The starting design is an 87-residue helical minibinder, and its target is a DUF3304 domain-containing protein from Pseudomonadota.

Target sequence: MHTTITGLVLGISVAACAQAAPDNPSVSVSAKAAAPAKATANLSAYNHTPDYIHEYWVNGQFGANAFAYGGGGSFVCCIVYPRQWTPGLTAVVRWRTSNSDPKGPLNEAWHEKTVPIDRYDRTGSTMNVHFLPGNEVRLVISNSDAYVPDYPGPRGPRKPAGFKF

Starting binder sequence: IKELEKELKALFDKIKDPAVKAAILAQTAADRAKHAKSGAPPLSPDEEKIMALQQSLNAIVKQGSNPEPAKKLLDKVQIQMMVVQNQ

The two are predicted to dock like this:
């Protein structure tokens, strides 16, 4: 027996909140809520961009900062995620950037994206947040770091030849 | 770097709860141990000091009821990393 679907359908018959809508068609209710146990991981970022990341958040959990073309040195506990990966599994990533030029304007900006979590076949101790050019983000569950050959995601960043801050 | 270390010490010394101070130190030591085992490129001695500052400050931001001074110091630490890496 792989799954028992224990659906939590909030806001239909429960009057504890002033909810007016029955099933809200614009809101997806996951049928795969939490029948297996949740796992926890540290957050760690890899920054594949020339920008400085002041802070990032995954599903409201504080990550850390990340130097331009840096990462893998800071680990912040904890993010909760399902032990079993399913298609459509996502997390919301928010992050705040500035350029790395200490003499120019900061050009601070907040970004937010709902990001698919890469498939994992087993749990891992780290959710690796890869910040990629073009405001793209990948989320990789692993037990290895991004600089070793068996890592399942993008290779860890290195400063491009000739790049100066 | 020495000025940043003094500023970090000042922030850390203002934390009153001994359990919070212990949690910060434990997290920083765990981060150092995990990074030392990683496949990441080796760091210069100055880069190691800056990484240690970053690790401590992120632990303070995580634990703190007032994270803004530590976040501001992280921005100074980032500037110092740029200086070291441009050498």

The binder's helix 2 lies against target Phe75, and the following loop reaches target Asp145 and Tyr147. Helix 3 crosses target Phe62, Asn65 and Ser74, while helix 4 runs from target Glu55 past Phe67 to Phe165. All structures and binding effects here are computed rather than measured. Each candidate is compared with the reference, the best design so far.

## Candidate 1: N66D

Q: Binder Asn66 sits in a loop and makes no lasting contact with the target. Is N66D a favourable mutation?

A: Yes, it is predicted to be favourable, and it joins the reference. Asp66 makes no lasting contact either. Binder Ile50 now meets target Phe67, and binder Lys34 loses its hydrogen bond to target Thr126, but these distant shifts do not clearly explain the gain.

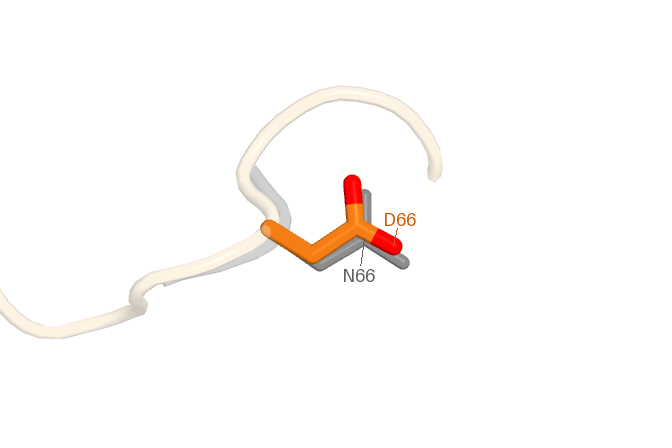
N66D is shown with the old side chain gray and the new one orange, while target residues, blue in other close-ups, are too distant to appear. Each close-up shows one of several predicted models, with close polar atoms joined by dashes; the text goes by what most predictions agree on, which may be fewer bonds.

## Candidate 2: A30Q and V61A

Q: Binder Ala30 in helix 2 has no steady partner, and Val61 in helix 3 rests on target Phe62. Does A30Q with V61A qualify as an improvement?

A: It qualifies; predicted binding goes up, and both mutations are kept. Gln30 has no steady partner here, while Ala61 still touches Phe62. Binder Gln54 and Gln55 gain contact with target Ser74, though binder His35 and Ser38 lose contacts. Alanine may let helix 3 settle closer, but neither mutation can be credited alone.

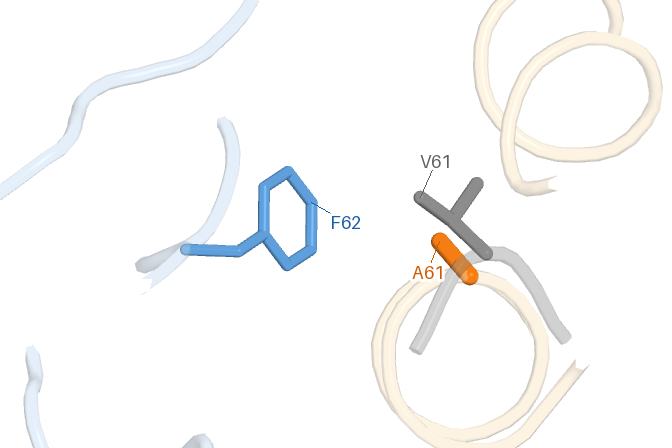
V61A is shown beside target Phe62.

## Candidate 3: M51K

Q: Binder Met51 in helix 3 lies against target Gly73. Is M51K a gain or a loss?

A: A predicted loss, so Met51 stays. Lysine trades that contact for a hydrogen bond to the backbone of target Gly72. This glycine stretch may prefer a nonpolar cover to a charge.

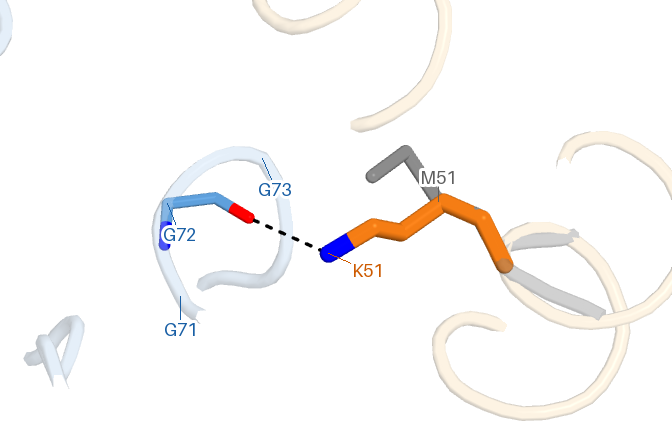
M51K is shown with target Gly71, Gly72 and Gly73.

## Candidate 4: D31S

Q: Binder Asp31 in helix 2 touches target Phe75 and hydrogen-bonds to its backbone. Is D31S bad news?

A: No, good news: modelled binding rises, and D31S enters the reference. Serine keeps the hydrogen bond, and binder Gln27 gains contact with target Val76, although some other contacts lapse. A small, neutral hydroxyl probably costs less to bury than a carboxylate.

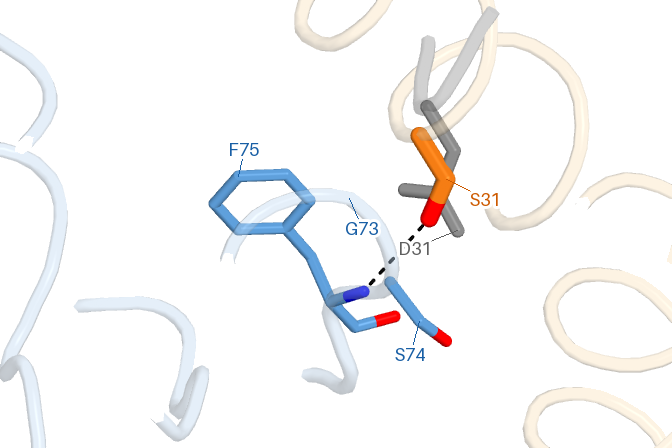
D31S is shown with target Gly73, Ser74 and Phe75.

## Candidate 5: Q54V and N58H

Q: In helix 3, binder Gln54 hydrogen-bonds to target Asn65 and touches Phe67 and Ser74. Binder Asn58 touches target Ala64 and hydrogen-bonds to Asn65 and Ser74. Do Q54V and N58H make a stronger or weaker binder?

A: Neither; predicted binding is comparable, and the reference stands. Val54 retains only the Phe67 contact, while His58 keeps asparagine's partners and adds target Val76. The effects may cancel.

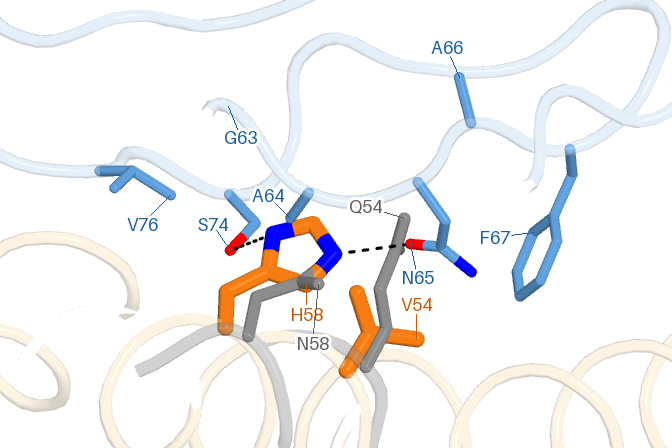
Q54V and N58H are shown with target Ala64, Asn65, Phe67, Ser74 and Val76.

## Candidate 6: G39Y

Q: Gly39, in a binder loop, hydrogen-bonds through its backbone to target Asp145. What is the verdict on G39Y?

A: Neutral. Computed binding is about the same, so glycine stays. Tyrosine preserves the bond and leans on target Tyr147 and Val148, with no evident benefit from the added contact.

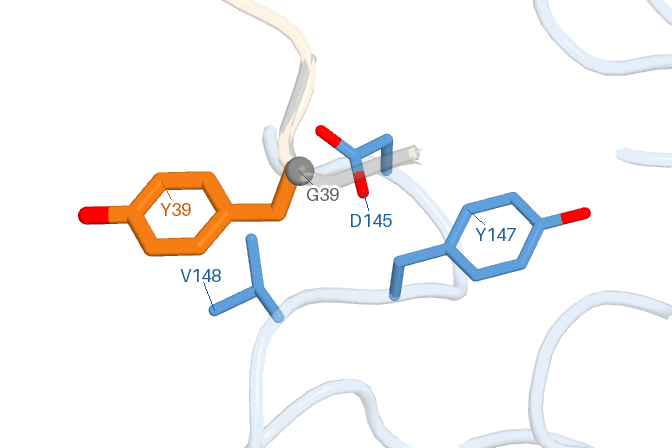
G39Y is shown with target Asp145, Tyr147 and Val148, with the old binder overlaid on the new pose.

## Candidate 7: N86S

Q: Binder Asn86, at the end of helix 4, only grazes target Lys164 and Phe165. Is N86S favourable?

A: It is predicted to be neither favourable nor harmful, and is not kept. Serine finds no steady partner, suggesting that this position contributes little.

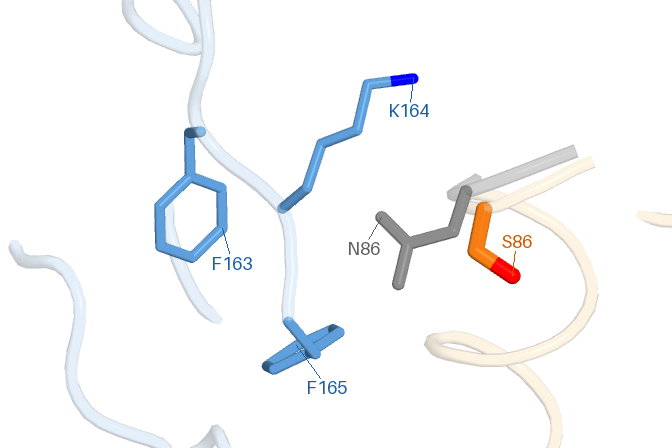
N86S is shown with target Phe163, Lys164 and Phe165.

## Candidate 8: K34D

Q: Binder Lys34 in helix 2 rests against target Phe75. Does K34D count as an improvement?

A: It does not; predicted binding falls sharply, and Lys34 stays. Aspartate still touches Phe75, but binder Gln27 and Ile50 lose target Val76 and Phe67, respectively. A short, negative side chain probably suits the aromatic ring less than lysine's long hydrocarbon stem and positive tip.

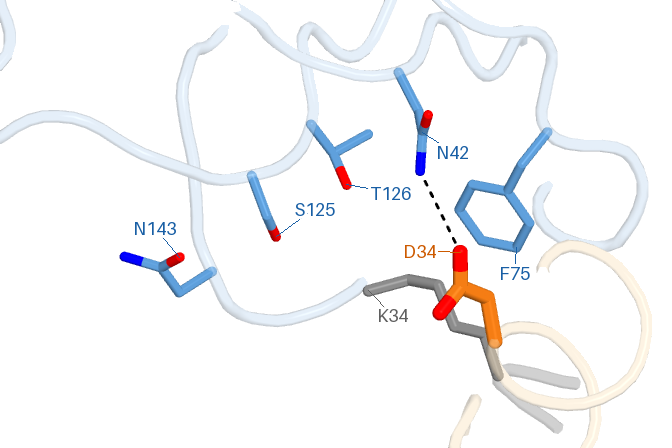
K34D is shown with target Asn42, Phe75 and Thr126.

## Candidate 9: A40W

Q: Ala40, in the binder loop after helix 2, touches target Tyr147. Is A40W a gain or a loss?

A: A large predicted loss, so alanine remains. The candidate cannot be placed reliably on the target, leaving its contacts unknown. Tryptophan may be too bulky here.

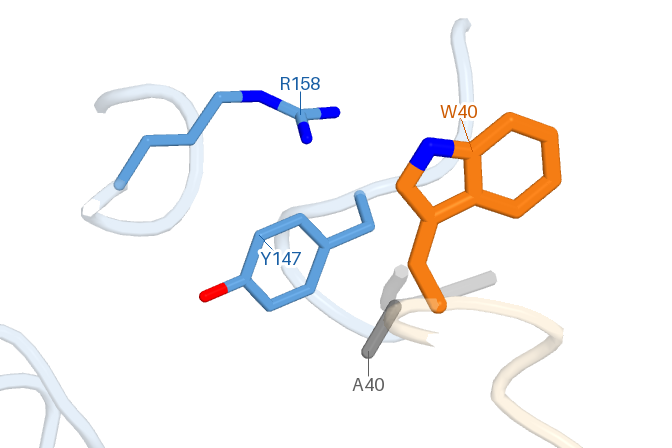
A40W is overlaid on the reference pose beside target Tyr147 and Arg158.

## Candidate 10: M82Y

Q: Binder Met82 in helix 4 contacts target Ser100 and Phe165. Is M82Y bad news?

A: No, the prediction is neutral, and the reference is unchanged. Tyrosine keeps Ser100, touches target Pro102 and hydrogen-bonds to target Asp101, but gives up Phe165. The trade appears even.

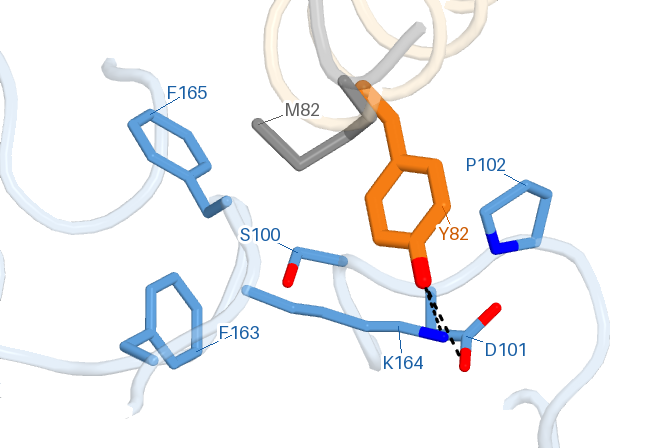
M82Y is shown with target Ser100, Asp101, Pro102 and Phe165.

## Candidate 11: S31M

Q: Binder Ser31 in helix 2 hydrogen-bonds to the backbone of target Phe75. Does S31M make a stronger or weaker binder?

A: Weaker, by prediction, so it is set aside. Methionine touches Phe75 but loses the bond, and new contacts elsewhere apparently fail to compensate.

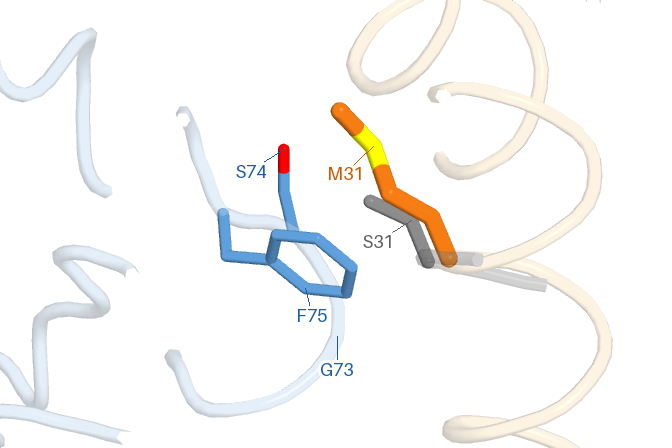
S31M is shown with target Gly73, Ser74 and Phe75.

## Candidate 12: S31P

Q: Starting again from binder Ser31 and its bond to target Phe75, what is the verdict on S31P?

A: Unfavourable, with far weaker predicted binding; serine stays. Proline makes no steady contact, binder Lys34 leaves Phe75, and binder Gly39 switches from target Asp145 to Arg158. Besides removing the bond, proline probably distorts helix 2.

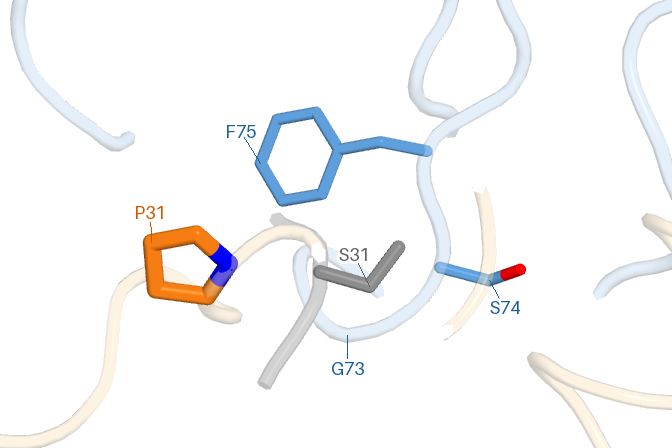
S31P is shown with target Gly73, Ser74 and Phe75.

## Candidate 13: S38V

Q: Ser38, in a binder loop, only brushes target Asp145 and Tyr147. Is S38V favourable?

A: No, it is predicted to be unfavourable and is dropped. Valine makes fuller contact with both, so contacts alone do not explain the loss. Its nonpolar branch may shield Asp145 from water.

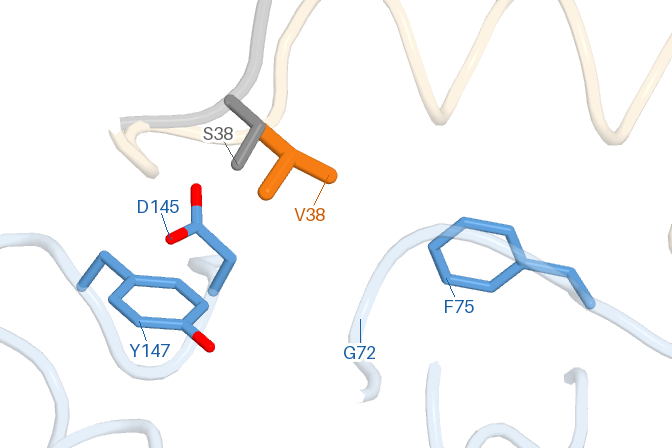
S38V is shown with target Asp145 and Tyr147.

## Candidate 14: K34F and A40Y

Q: Binder Lys34 in helix 2 meets target Phe75, and binder Ala40 in the loop meets target Tyr147. Does K34F with A40Y qualify as an improvement?

A: It does not; computed binding drops steeply, and neither is kept. No trustworthy arrangement of the complex emerges. Crowding at position 40 would fit the A40W result, but either mutation could be responsible.

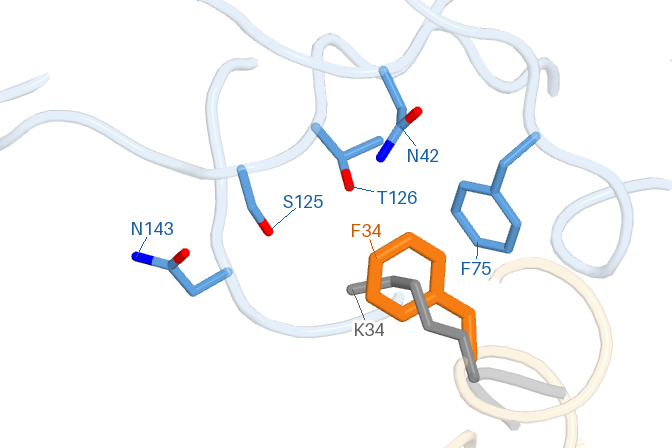
K34F is overlaid on the reference pose near target Asn42, Phe75 and Thr126.

## Candidate 15: K71E and V77L

Q: In helix 4, binder Lys71 forms a salt bridge with target Glu55, touches Phe62 and lies near the like-charged Arg96. Binder Val77 skims target Phe67. Is K71E with V77L a gain or a loss?

A: Seemingly neither; the prediction is a wash, and the reference holds. Glu71 touches Phe62 and Glu55, now a like charge, while Leu77 settles against Phe67. Binder Leu74 and Asp75 gain hydrogen bonds to target Tyr52. These additions may offset the lost salt bridge.

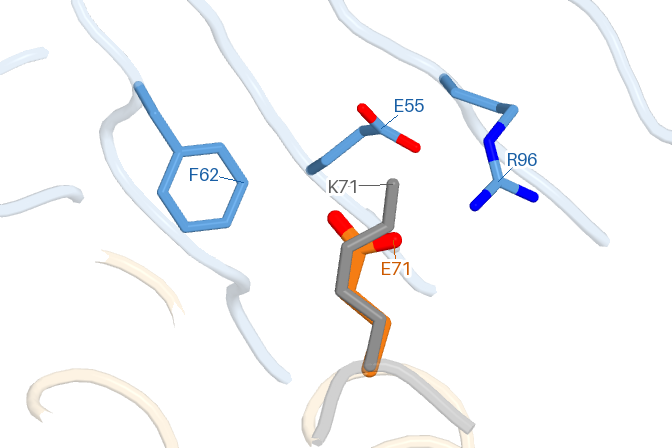
K71E is shown with target Glu55, Phe62 and Arg96.

## What this target wants

The best design carries A30Q, D31S, V61A and N66D. Its interface is confidently modelled, and its predicted binding is far better than the starting design's.

Final binder sequence: IKELEKELKALFDKIKDPAVKAAILAQTAQSRAKHAKSGAPPLSPDEEKIMALQQSLNAIAKQGSDPEPAKKLLDKVQIQMMVVQNQ

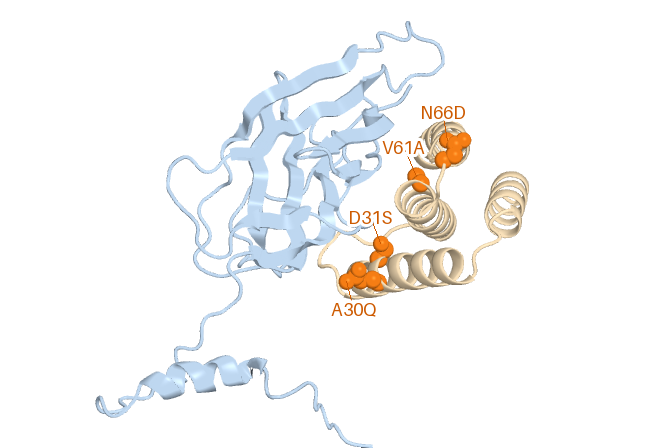
The final complex shows the target in pale blue and the binder in pale orange, with mutated side chains as orange spheres.

The predictions favour a small, neutral hydrogen-bonding residue at binder position 31 and lysine at 34, both facing target Phe75, with methionine at 51 over target Gly73. Binder Gln54, Gln55 and Asn58 supply the central hydrogen bonds, although Val54 paired with His58 is tolerated. Binder Ile50, Gln78 and Met81 surround target Phe67, and alanine at 61 suffices against target Phe62.

Near target Asp145 and Tyr147, the predictions favour keeping binder Ser38 and Ala40 small. Binder positions 39, 82 and 86 accept the substitutions tried without improving. The changes to avoid are methionine or proline at 31, aspartate at 34, valine at 38, a bulky aromatic at 40 and lysine at 51.